Engineer: The target is a YbjN domain-containing protein from Thermus, possibly just one domain of it, and the binder is a nanobody.

Target sequence: MLSMQKVVQDLSAFVKSQGWTIRLQKVDEDGDGIVAFSPKDGFNLTLMVSPEQDGLFFYILGGAYSSKEFAGLSLEALALAVTSKIKAAKCFTDNDGDLHFRIEGFTHDPATLPPILPRLVKVLDDATDIAAAFRLFRGLLGR

Starting nanobody, numbered sequentially along the chain: QVQLVESGGGLVQPGRSLRLSCAASGYAVSGDLAAWYRQAPGKQRELVASIVLGGVTDYADSVKGRFTISRDNGKNTVYLQMNSLKPEDTAVYYCNVGSSRYWGQGTQVTVSS

In silico complex, binder last:
């Protein structure tokens, strides 16, 4: 059976080995593993791992931009454009109108997750850069 | 410029409650990492409570069940509800938003009979 305490310990050790800062690590009362970490200042991610009957579901939630930073743009259209341009990630707005990014996946073996994590972090970092570029582009047009 | 304005500290008797507030300006707290730390005289600063992107919370064992961290994104404010206060909770409480990047100046909480 899958030990979520060991999964979280192994993920946290990997995060530290990358020079990334752990902000929170726990297994909650539902048995979900949580590792919140920062690859760099101002870039904060939450990795959640949930036991599944045949393995593990994971997701990484990252990036939050206030809707105020994108005044004059359709955030829904921006989210669609970003989602269409990047691998593995979706971009969406929450109920407060803020823009978020998420990667989700399944694996039968939790040991496969640490080796791919740097790629997933890079994808989320690129997604925030793409969103920032759209904000600057609109700002220039609105001058 | 990013500013964090802490409020709600004070002198209270054991068993009473306080709510600390950390109002942020110049930085959106929506869905971001936020935390409360405390430092008692002669002791190291310790993590009390945290709330991460996605809303997951965590607490120091000494406050679990008594303290609650929360966030109101519409008001750009992070809260710490402190119930059943004990003399051991006496400390300066610091707000931290955006990982290690932004800190408040601290608010004193004193629990004394």
């Amino acid at each position: 059976m899958l030990s979520m305490q060991k999964v979280v310990q192994d993920l946290s050790a990997f995060v530290k080995s990358q020079g990334w800062t752990i902000r929170l690590q726990k297994v909650d009362e539902d048995g979900d593993g949580i590792v919140a970490f920062s690859p760099k200042d101002g870039f904060n991610l939450t990795l959640m791992v949930s036991p599944e009957q045949d393995g593990l579901f994971f997701y990484i939630l990252g990036g939050a931009y206030s809707s105020k930073e994108f005044a004059g743009l359709s955030l829904e259209a921006l989210a669609l454009a970003v989602t269409s341009k990047i691998k593995a990630a979706k971009c969406f707005t929450d109920n407060d109108g803020d823009l978020h990014f998420r990667i989700e996946g399944f694996t039968h073996d939790p040991a496969t997750l640490p080796p791919i994590l740097p790629r997933l972090v890079k994808v989320l970092d690129d997604a925030t850069d793409i969103a920032a570029a759209f904000r600057l582009f609109r700002g220039l047009l609105g001058r | 410029q990013v500013q964090l304005v802490e409020s709600g500290g004070g002198l209270v008797q054991p068993g009473r409650s306080l709510r600390l507030s950390c109002a942020a300006s110049g930085y959106a707290v929506s869905g971001d990492l936020a935390a409360w730390y405390r430092q008692a005289p002669g002791k190291q600063r310790e993590l009390v409570a945290s709330i991460v992107l996605g809303g997951v919370t965590d607490y120091a064992d000494s406050v679990k069940g008594r303290f609650t961290i929360s966030r109101d994104n519409g008001k750009n404010t992070v809260y710490l509800q402190m119930n059943s206060l004990k003399p051991e909770d006496t400390a300066v409480y610091y707000c931290n938003v955006g990982s290690s990047r932004y800190w408040g100046q601290g608010t004193q909480v004193t629990v004394s009979s």

What is the site like?

Analyst: It spans strands bearing the target's Arg23, Leu24, Lys26, Ile34 and Thr46, loops around Asp41, Asn44 and Gly62 to Ser66, and Glu69 in a helix. All structures here are computed, and each binding change reflects how a prediction model scores that variant's interface, with nothing measured.

Engineer: The starting nanobody is our template. What does S99P+S100V do in CDR3?

Analyst: It ranks worse. Two hydroxyls give way to a rigid proline and a branched valine. Neither the template nor the variant is placed reliably on the target, so no contacts explain the drop.

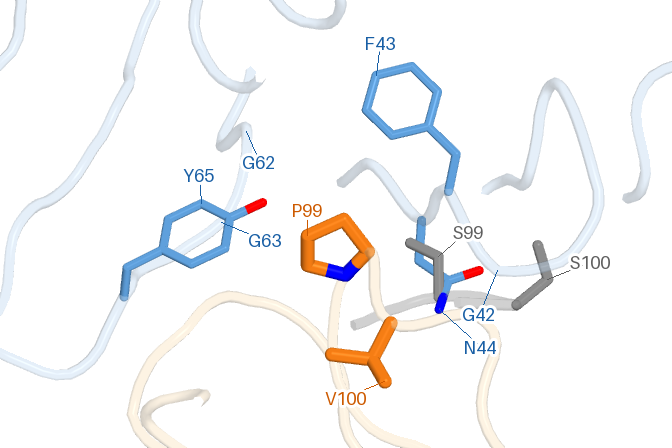
S99P+S100V near the target's Phe43, Asn44 and Tyr65, with the old binder overlaid on the new pose, old side chains gray, new ones orange and target residues blue. Each close-up shows one of several predicted models, with close polar atoms joined by dashes; a bond that most other predictions lack is treated as absent in the text.

Engineer: And V52F+T57D, in CDR2?

Analyst: Computed binding goes down. The pair adds an aromatic ring and a negative charge, but the pose stays uncertain and neither swap can be singled out.

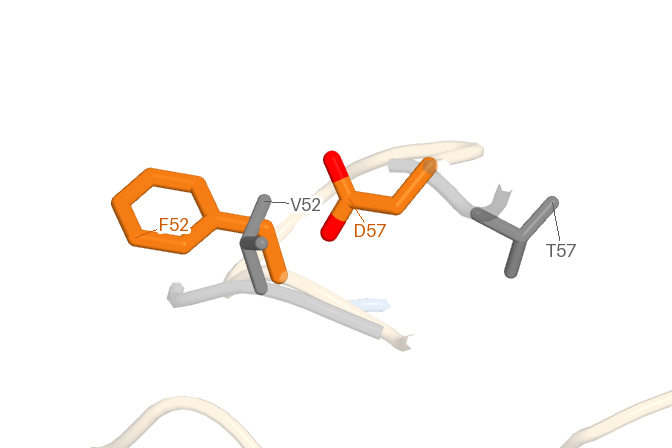
V52F+T57D, with the old binder overlaid on the new pose and no target residue close enough to draw.

Engineer: What about D58Y?

Analyst: That is inferior by the score. CDR2 trades a carboxylate for a large aromatic side chain, with no dependable placement before or after.

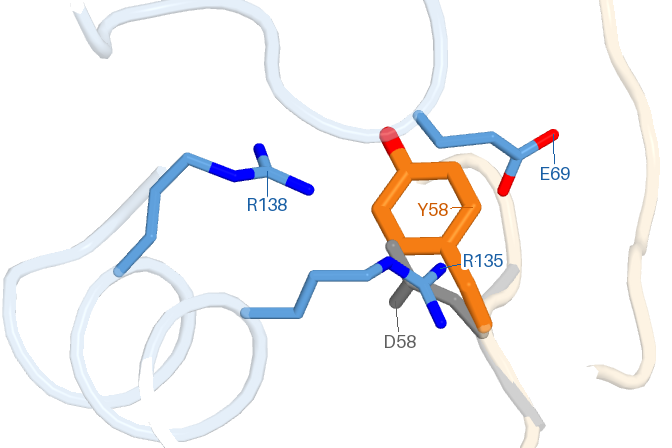
D58Y near the target's Glu69, Arg135 and Arg138, with the old binder overlaid on the new pose.

Engineer: How does S99R fare?

Analyst: It is predicted to weaken binding. A long, positive side chain replaces a small CDR3 serine, and the complex remains too uncertain to say why that hurts.

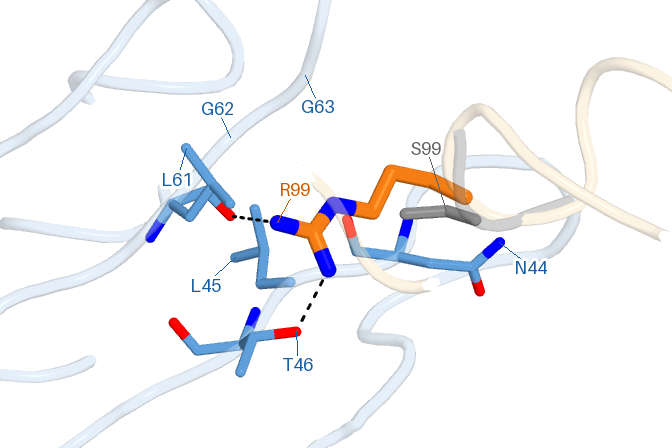
S99R near the target's Asn44, Thr46 and Leu61, with the old binder overlaid on the new pose.

Engineer: What happens with V52L+D58V?

Analyst: The variant ranks worse. Both swaps add hydrophobic surface to CDR2, yet the nanobody still has no settled position.

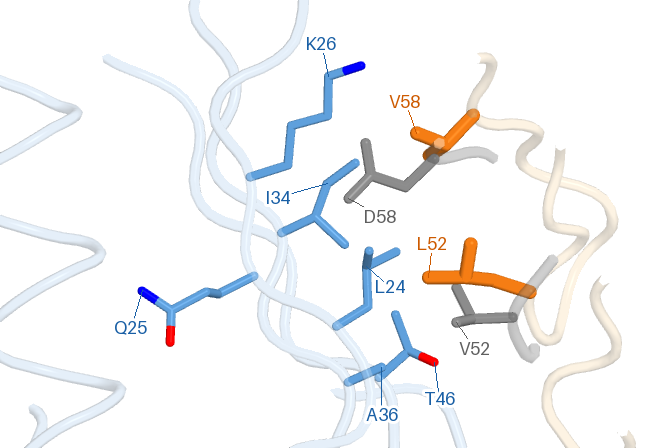
V52L+D58V with the target's Leu24, Lys26, Ile34 and Ala36.

Engineer: And L53Y+D58I?

Analyst: Down goes computed binding, again without a trustworthy pose. Every variant so far that removes the binder's Asp58 has lost ground, though only D58Y tests that position alone.

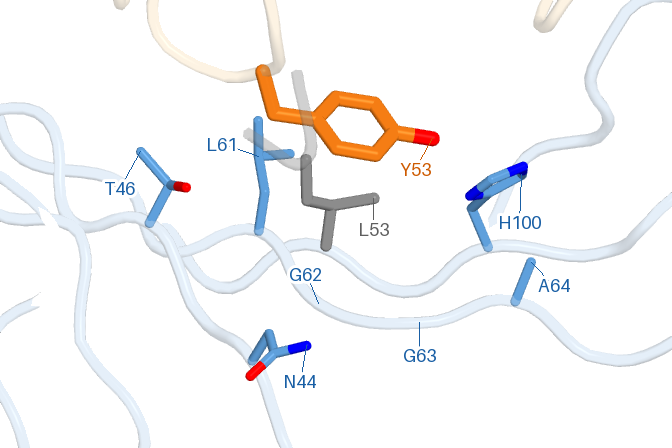
L53Y with the target's Thr46, Leu61, Gly62 and Ala64.

Engineer: What does V56I+S99G give?

Analyst: An inferior design by the score. CDR2 gains a little bulk while CDR3 loses a hydroxyl and becomes more flexible. The docking is too doubtful to separate those effects.

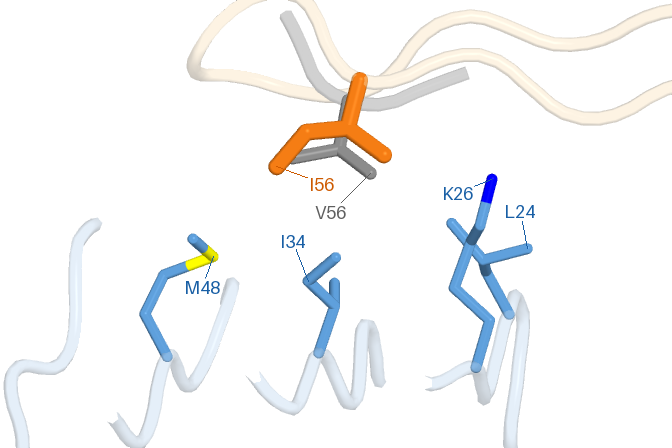
V56I with the target's Leu24, Lys26, Ile34 and Met48.

Engineer: How about V52N?

Analyst: This swap is predicted to weaken binding. A polar amide replaces a hydrophobic CDR2 side chain, but there are no reliable contacts to compare.

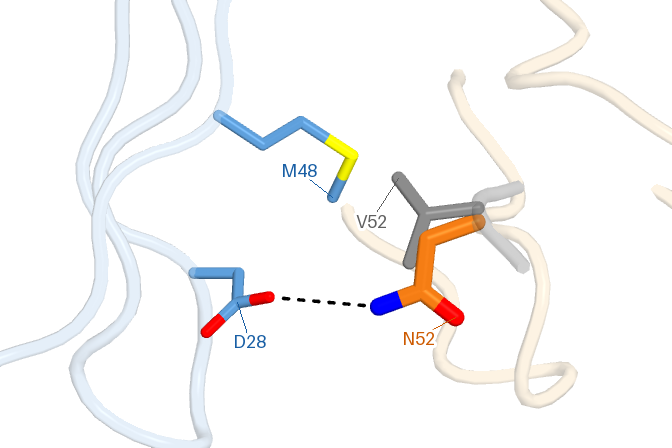
V52N near the target's Asp28 and Met48, with the old binder overlaid on the new pose.

Engineer: And L53I+G98Q?

Analyst: It ranks about level, so the template stays. One swap reshapes a CDR2 side chain and the other adds an amide to CDR3. With both poses uncertain, the tie says little about what these positions tolerate.

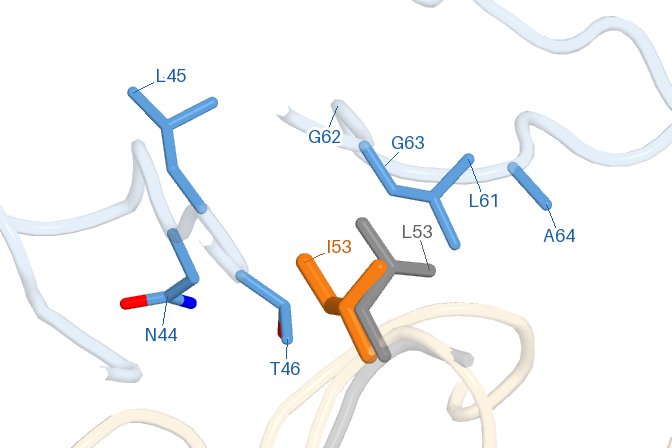
L53I with the target's Asn44, Thr46, Leu61 and Gly62.

Engineer: What comes of S100R?

Analyst: Computed binding goes down. As at the neighboring CDR3 position, arginine does less well than serine, and no credible pose shows why.

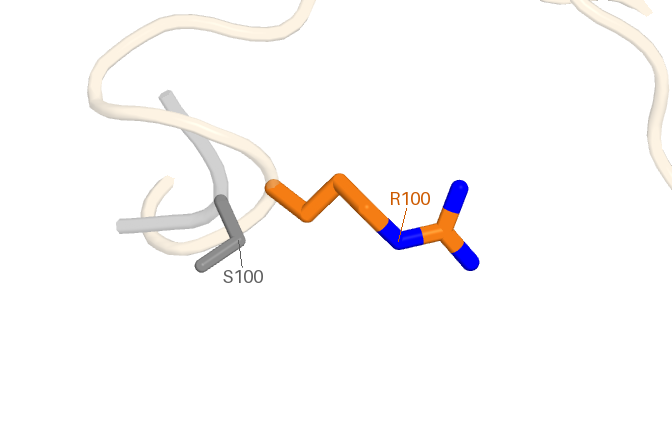
S100R, with the old binder overlaid on the new pose and no target residue close enough to draw.

Engineer: How does A28T do, in CDR1?

Analyst: It ranks better and becomes the template. The model now places the nanobody with confidence, its Thr28 resting against the target's Ser66 and hydrogen bonding to Glu69. Threonine offers a hydroxyl and extra bulk that alanine lacks, which plausibly helps anchor CDR1 at this polar edge of the site.

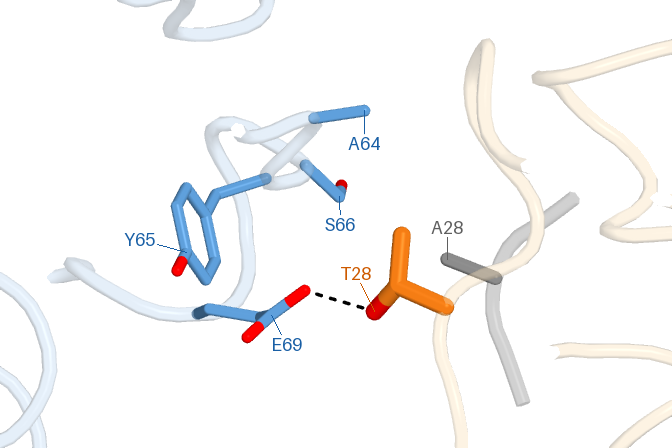
A28T with the target's Ala64, Tyr65, Ser66 and Glu69.

Engineer: With Thr28 in place, what does G31I do?

Analyst: It ranks far worse. The binder's Gly31, in CDR1, only grazes the target's Ala64, and with isoleucine the pose becomes unreliable. Perhaps a branched side chain has no room, or the loop needs a backbone shape that glycine allows. A residue can matter while touching very little.

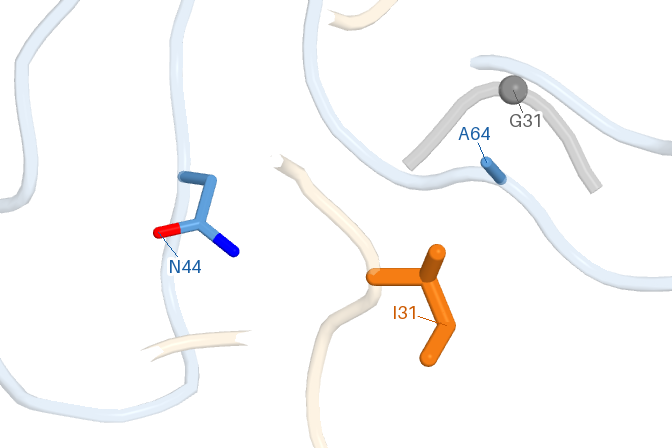
G31I near the target's Asn44 and Ala64, with the variant overlaid on the earlier pose.

Engineer: And S30T+V52M?

Analyst: Computed binding falls sharply. In the template, CDR1's Ser30 hydrogen bonds to the target's Asp98, and CDR2's Val52 sits against the target's Leu24 and Ala36. The variant has no dependable placement. Both replacements keep similar chemistry but are larger, so crowding is a possible cause, at either position or both.

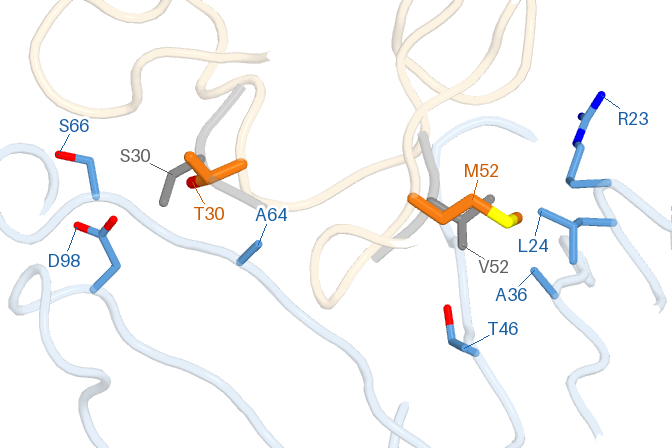
S30T+V52M near the target's Leu24, Ala36 and Asp98, with the variant overlaid on the earlier pose.

Engineer: What about V56I alone, on this template?

Analyst: Predicted binding is essentially unchanged, and valine stays. The binder's Val56 lies against the target's Leu24 and Ile34. Isoleucine keeps those contacts and also reaches Met48. This hydrophobic patch seems to accept either side chain, without rewarding the extra reach.

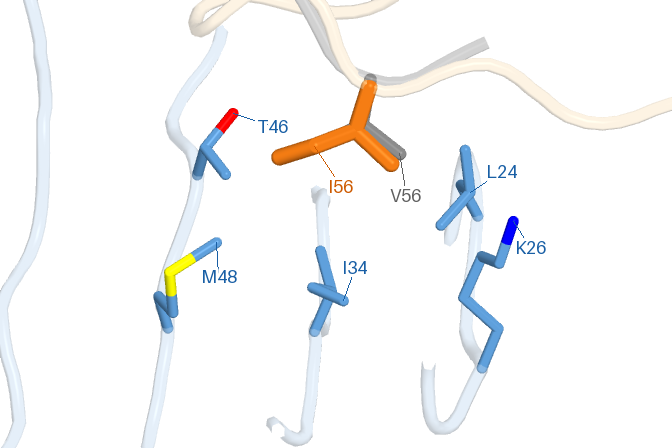
V56I with the target's Leu24, Ile34 and Met48.

Engineer: How does L53F fare?

Analyst: It is superior by the score and is carried forward. CDR2's Leu53 touches the target's Leu61 and Gly62 and makes a backbone hydrogen bond to Thr46. Phenylalanine keeps all that and extends over Gly63 and Ala64, where small residues may leave room for a flat ring.

Elsewhere, the binder's Ser30 gains a hydrogen bond to the target's Asp94 and closer packing with Asp98, while the backbone of the binder's Ser100 bonds to the target's Asp41. The binder's Thr28 loses its hydrogen bond to Glu69, so that bond is evidently dispensable.

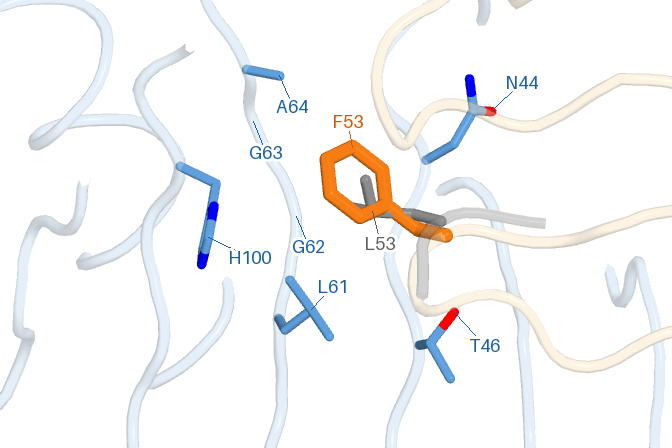
L53F with the target's Thr46, Leu61, Gly62, Gly63 and Ala64.

Engineer: What does L33Y+F53S do to that template?

Analyst: Computed binding goes up by a large margin, making this the new template. In CDR1, Tyr33 lies against the target's Arg23 and Asn44, as leucine did, and an aromatic ring may suit their flat polar groups better. The binder's Ser53 gives up contact with the target's Leu61 and Ala64, keeps Gly62 and the backbone bond to Thr46, and hydrogen bonds to the backbone of Gly63. Exposed backbone in a glycine-rich loop is a natural partner for a small hydroxyl.

CDR1 contacts shift too. Thr28 trades its packing against the target's Ser66 for a backbone-to-backbone hydrogen bond and now touches Glu69, while Val29 meets the target's Gly63. Ser30 loses its bond to the target's Asp94 and the extra packing with Asp98. Neither swap is tested alone, so the credit belongs to the pair.

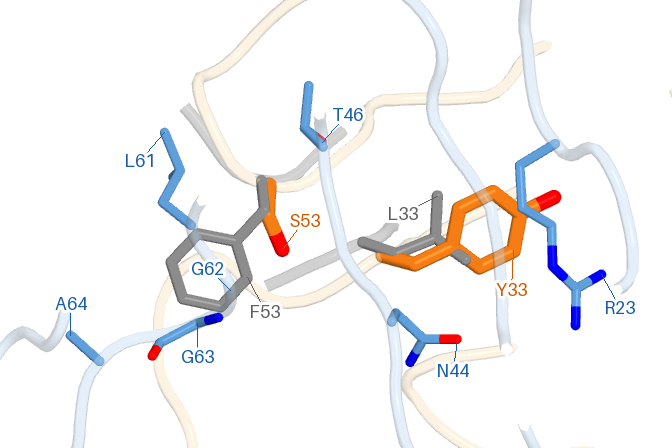
L33Y+F53S with the target's Arg23, Asn44, Thr46, Gly62 and Gly63.

Engineer: What happens with Y33P?

Analyst: It is far inferior by the score. The tyrosine that met the target's Arg23 and Asn44 is gone, and the model can no longer settle on a pose. Proline has little reach, lacks a backbone NH and restricts the chain, so lost contact and a distorted CDR1 are both plausible causes.

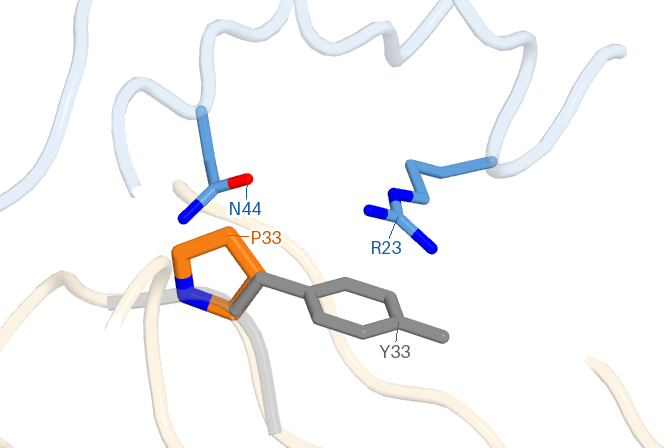
Y33P near the target's Arg23 and Asn44, with the variant overlaid on the earlier pose.

Engineer: And D58R?

Analyst: That is predicted to weaken binding greatly. The binder's Asp58 touches the target's Leu24, and with arginine the placement turns uncertain. The target's Arg23 and Lys26 are nearby, so a negative charge may be welcome and a positive one repelled. That fits the earlier losses with neutral replacements, but Asp58 shows no salt bridge, so it remains an inference.

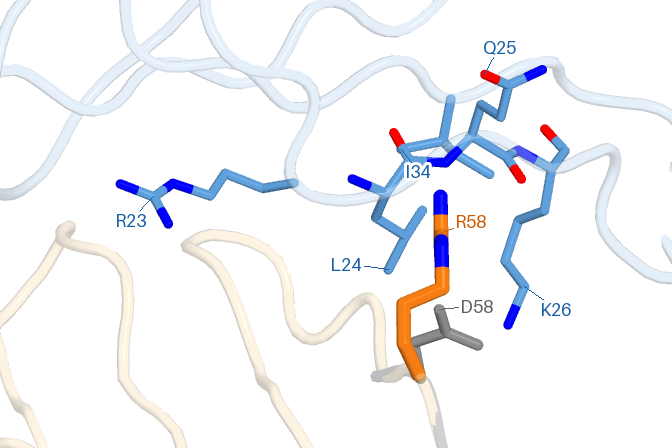
D58R near the target's Arg23, Leu24 and Lys26, with the variant overlaid on the earlier pose.

Engineer: Which design comes out best overall?

Analyst: The one carrying A28T+L33Y+L53S relative to the start. It ranks far better than the starting nanobody and has a confidently predicted interface.

Its sequence: QVQLVESGGGLVQPGRSLRLSCAASGYTVSGDYAAWYRQAPGKQRELVASIVSGGVTDYADSVKGRFTISRDNGKNTVYLQMNSLKPEDTAVYYCNVGSSRYWGQGTQVTVSS

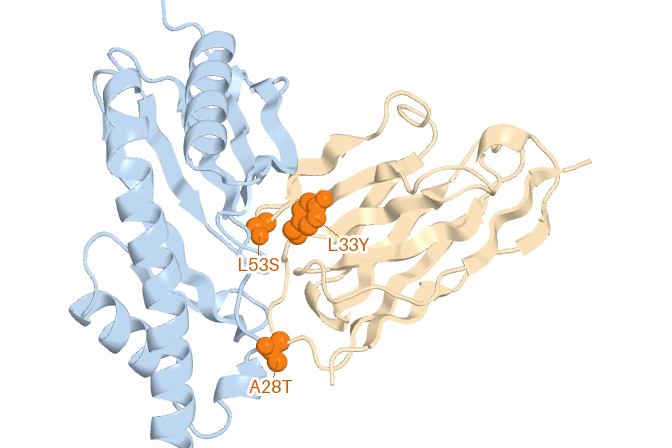
The whole final complex, with the target pale blue, the binder pale orange and side chains that differ from the start as orange spheres.

Engineer: So what does this target want from a binder?

Analyst: The predictions favor a CDR1 lying along the target's Gly63 to Ser66 loop, with Thr28 and Ser30 bonding backbone to backbone with Ser66 and Ala64, and Val29 against Gly63 and Tyr65. Ser30 also bonds to the target's Asp98, and the binder's Asp32 to Asn44. They favor glycine at binder position 31, and tyrosine at 33 together with serine at 53, whose backbone bond to the target's Thr46 also forms with leucine or phenylalanine.

In CDR2, they favor compact hydrophobic side chains at 52 and 56 over the target's Leu24, Ala36 and Ile34, and aspartate at 58, with Thr57's backbone bonded to the target's Lys26. In CDR3, Gly98's backbone bonds to the target's Asn44, while the small, polar Ser99 and Ser100 bond to its Asp41.

The clearest things to avoid are isoleucine at binder position 31, proline at 33, arginine at 58, and enlarging 30 and 52 together. Replacing the CDR3 serines also ranks worse, though that evidence comes only from designs with uncertain poses.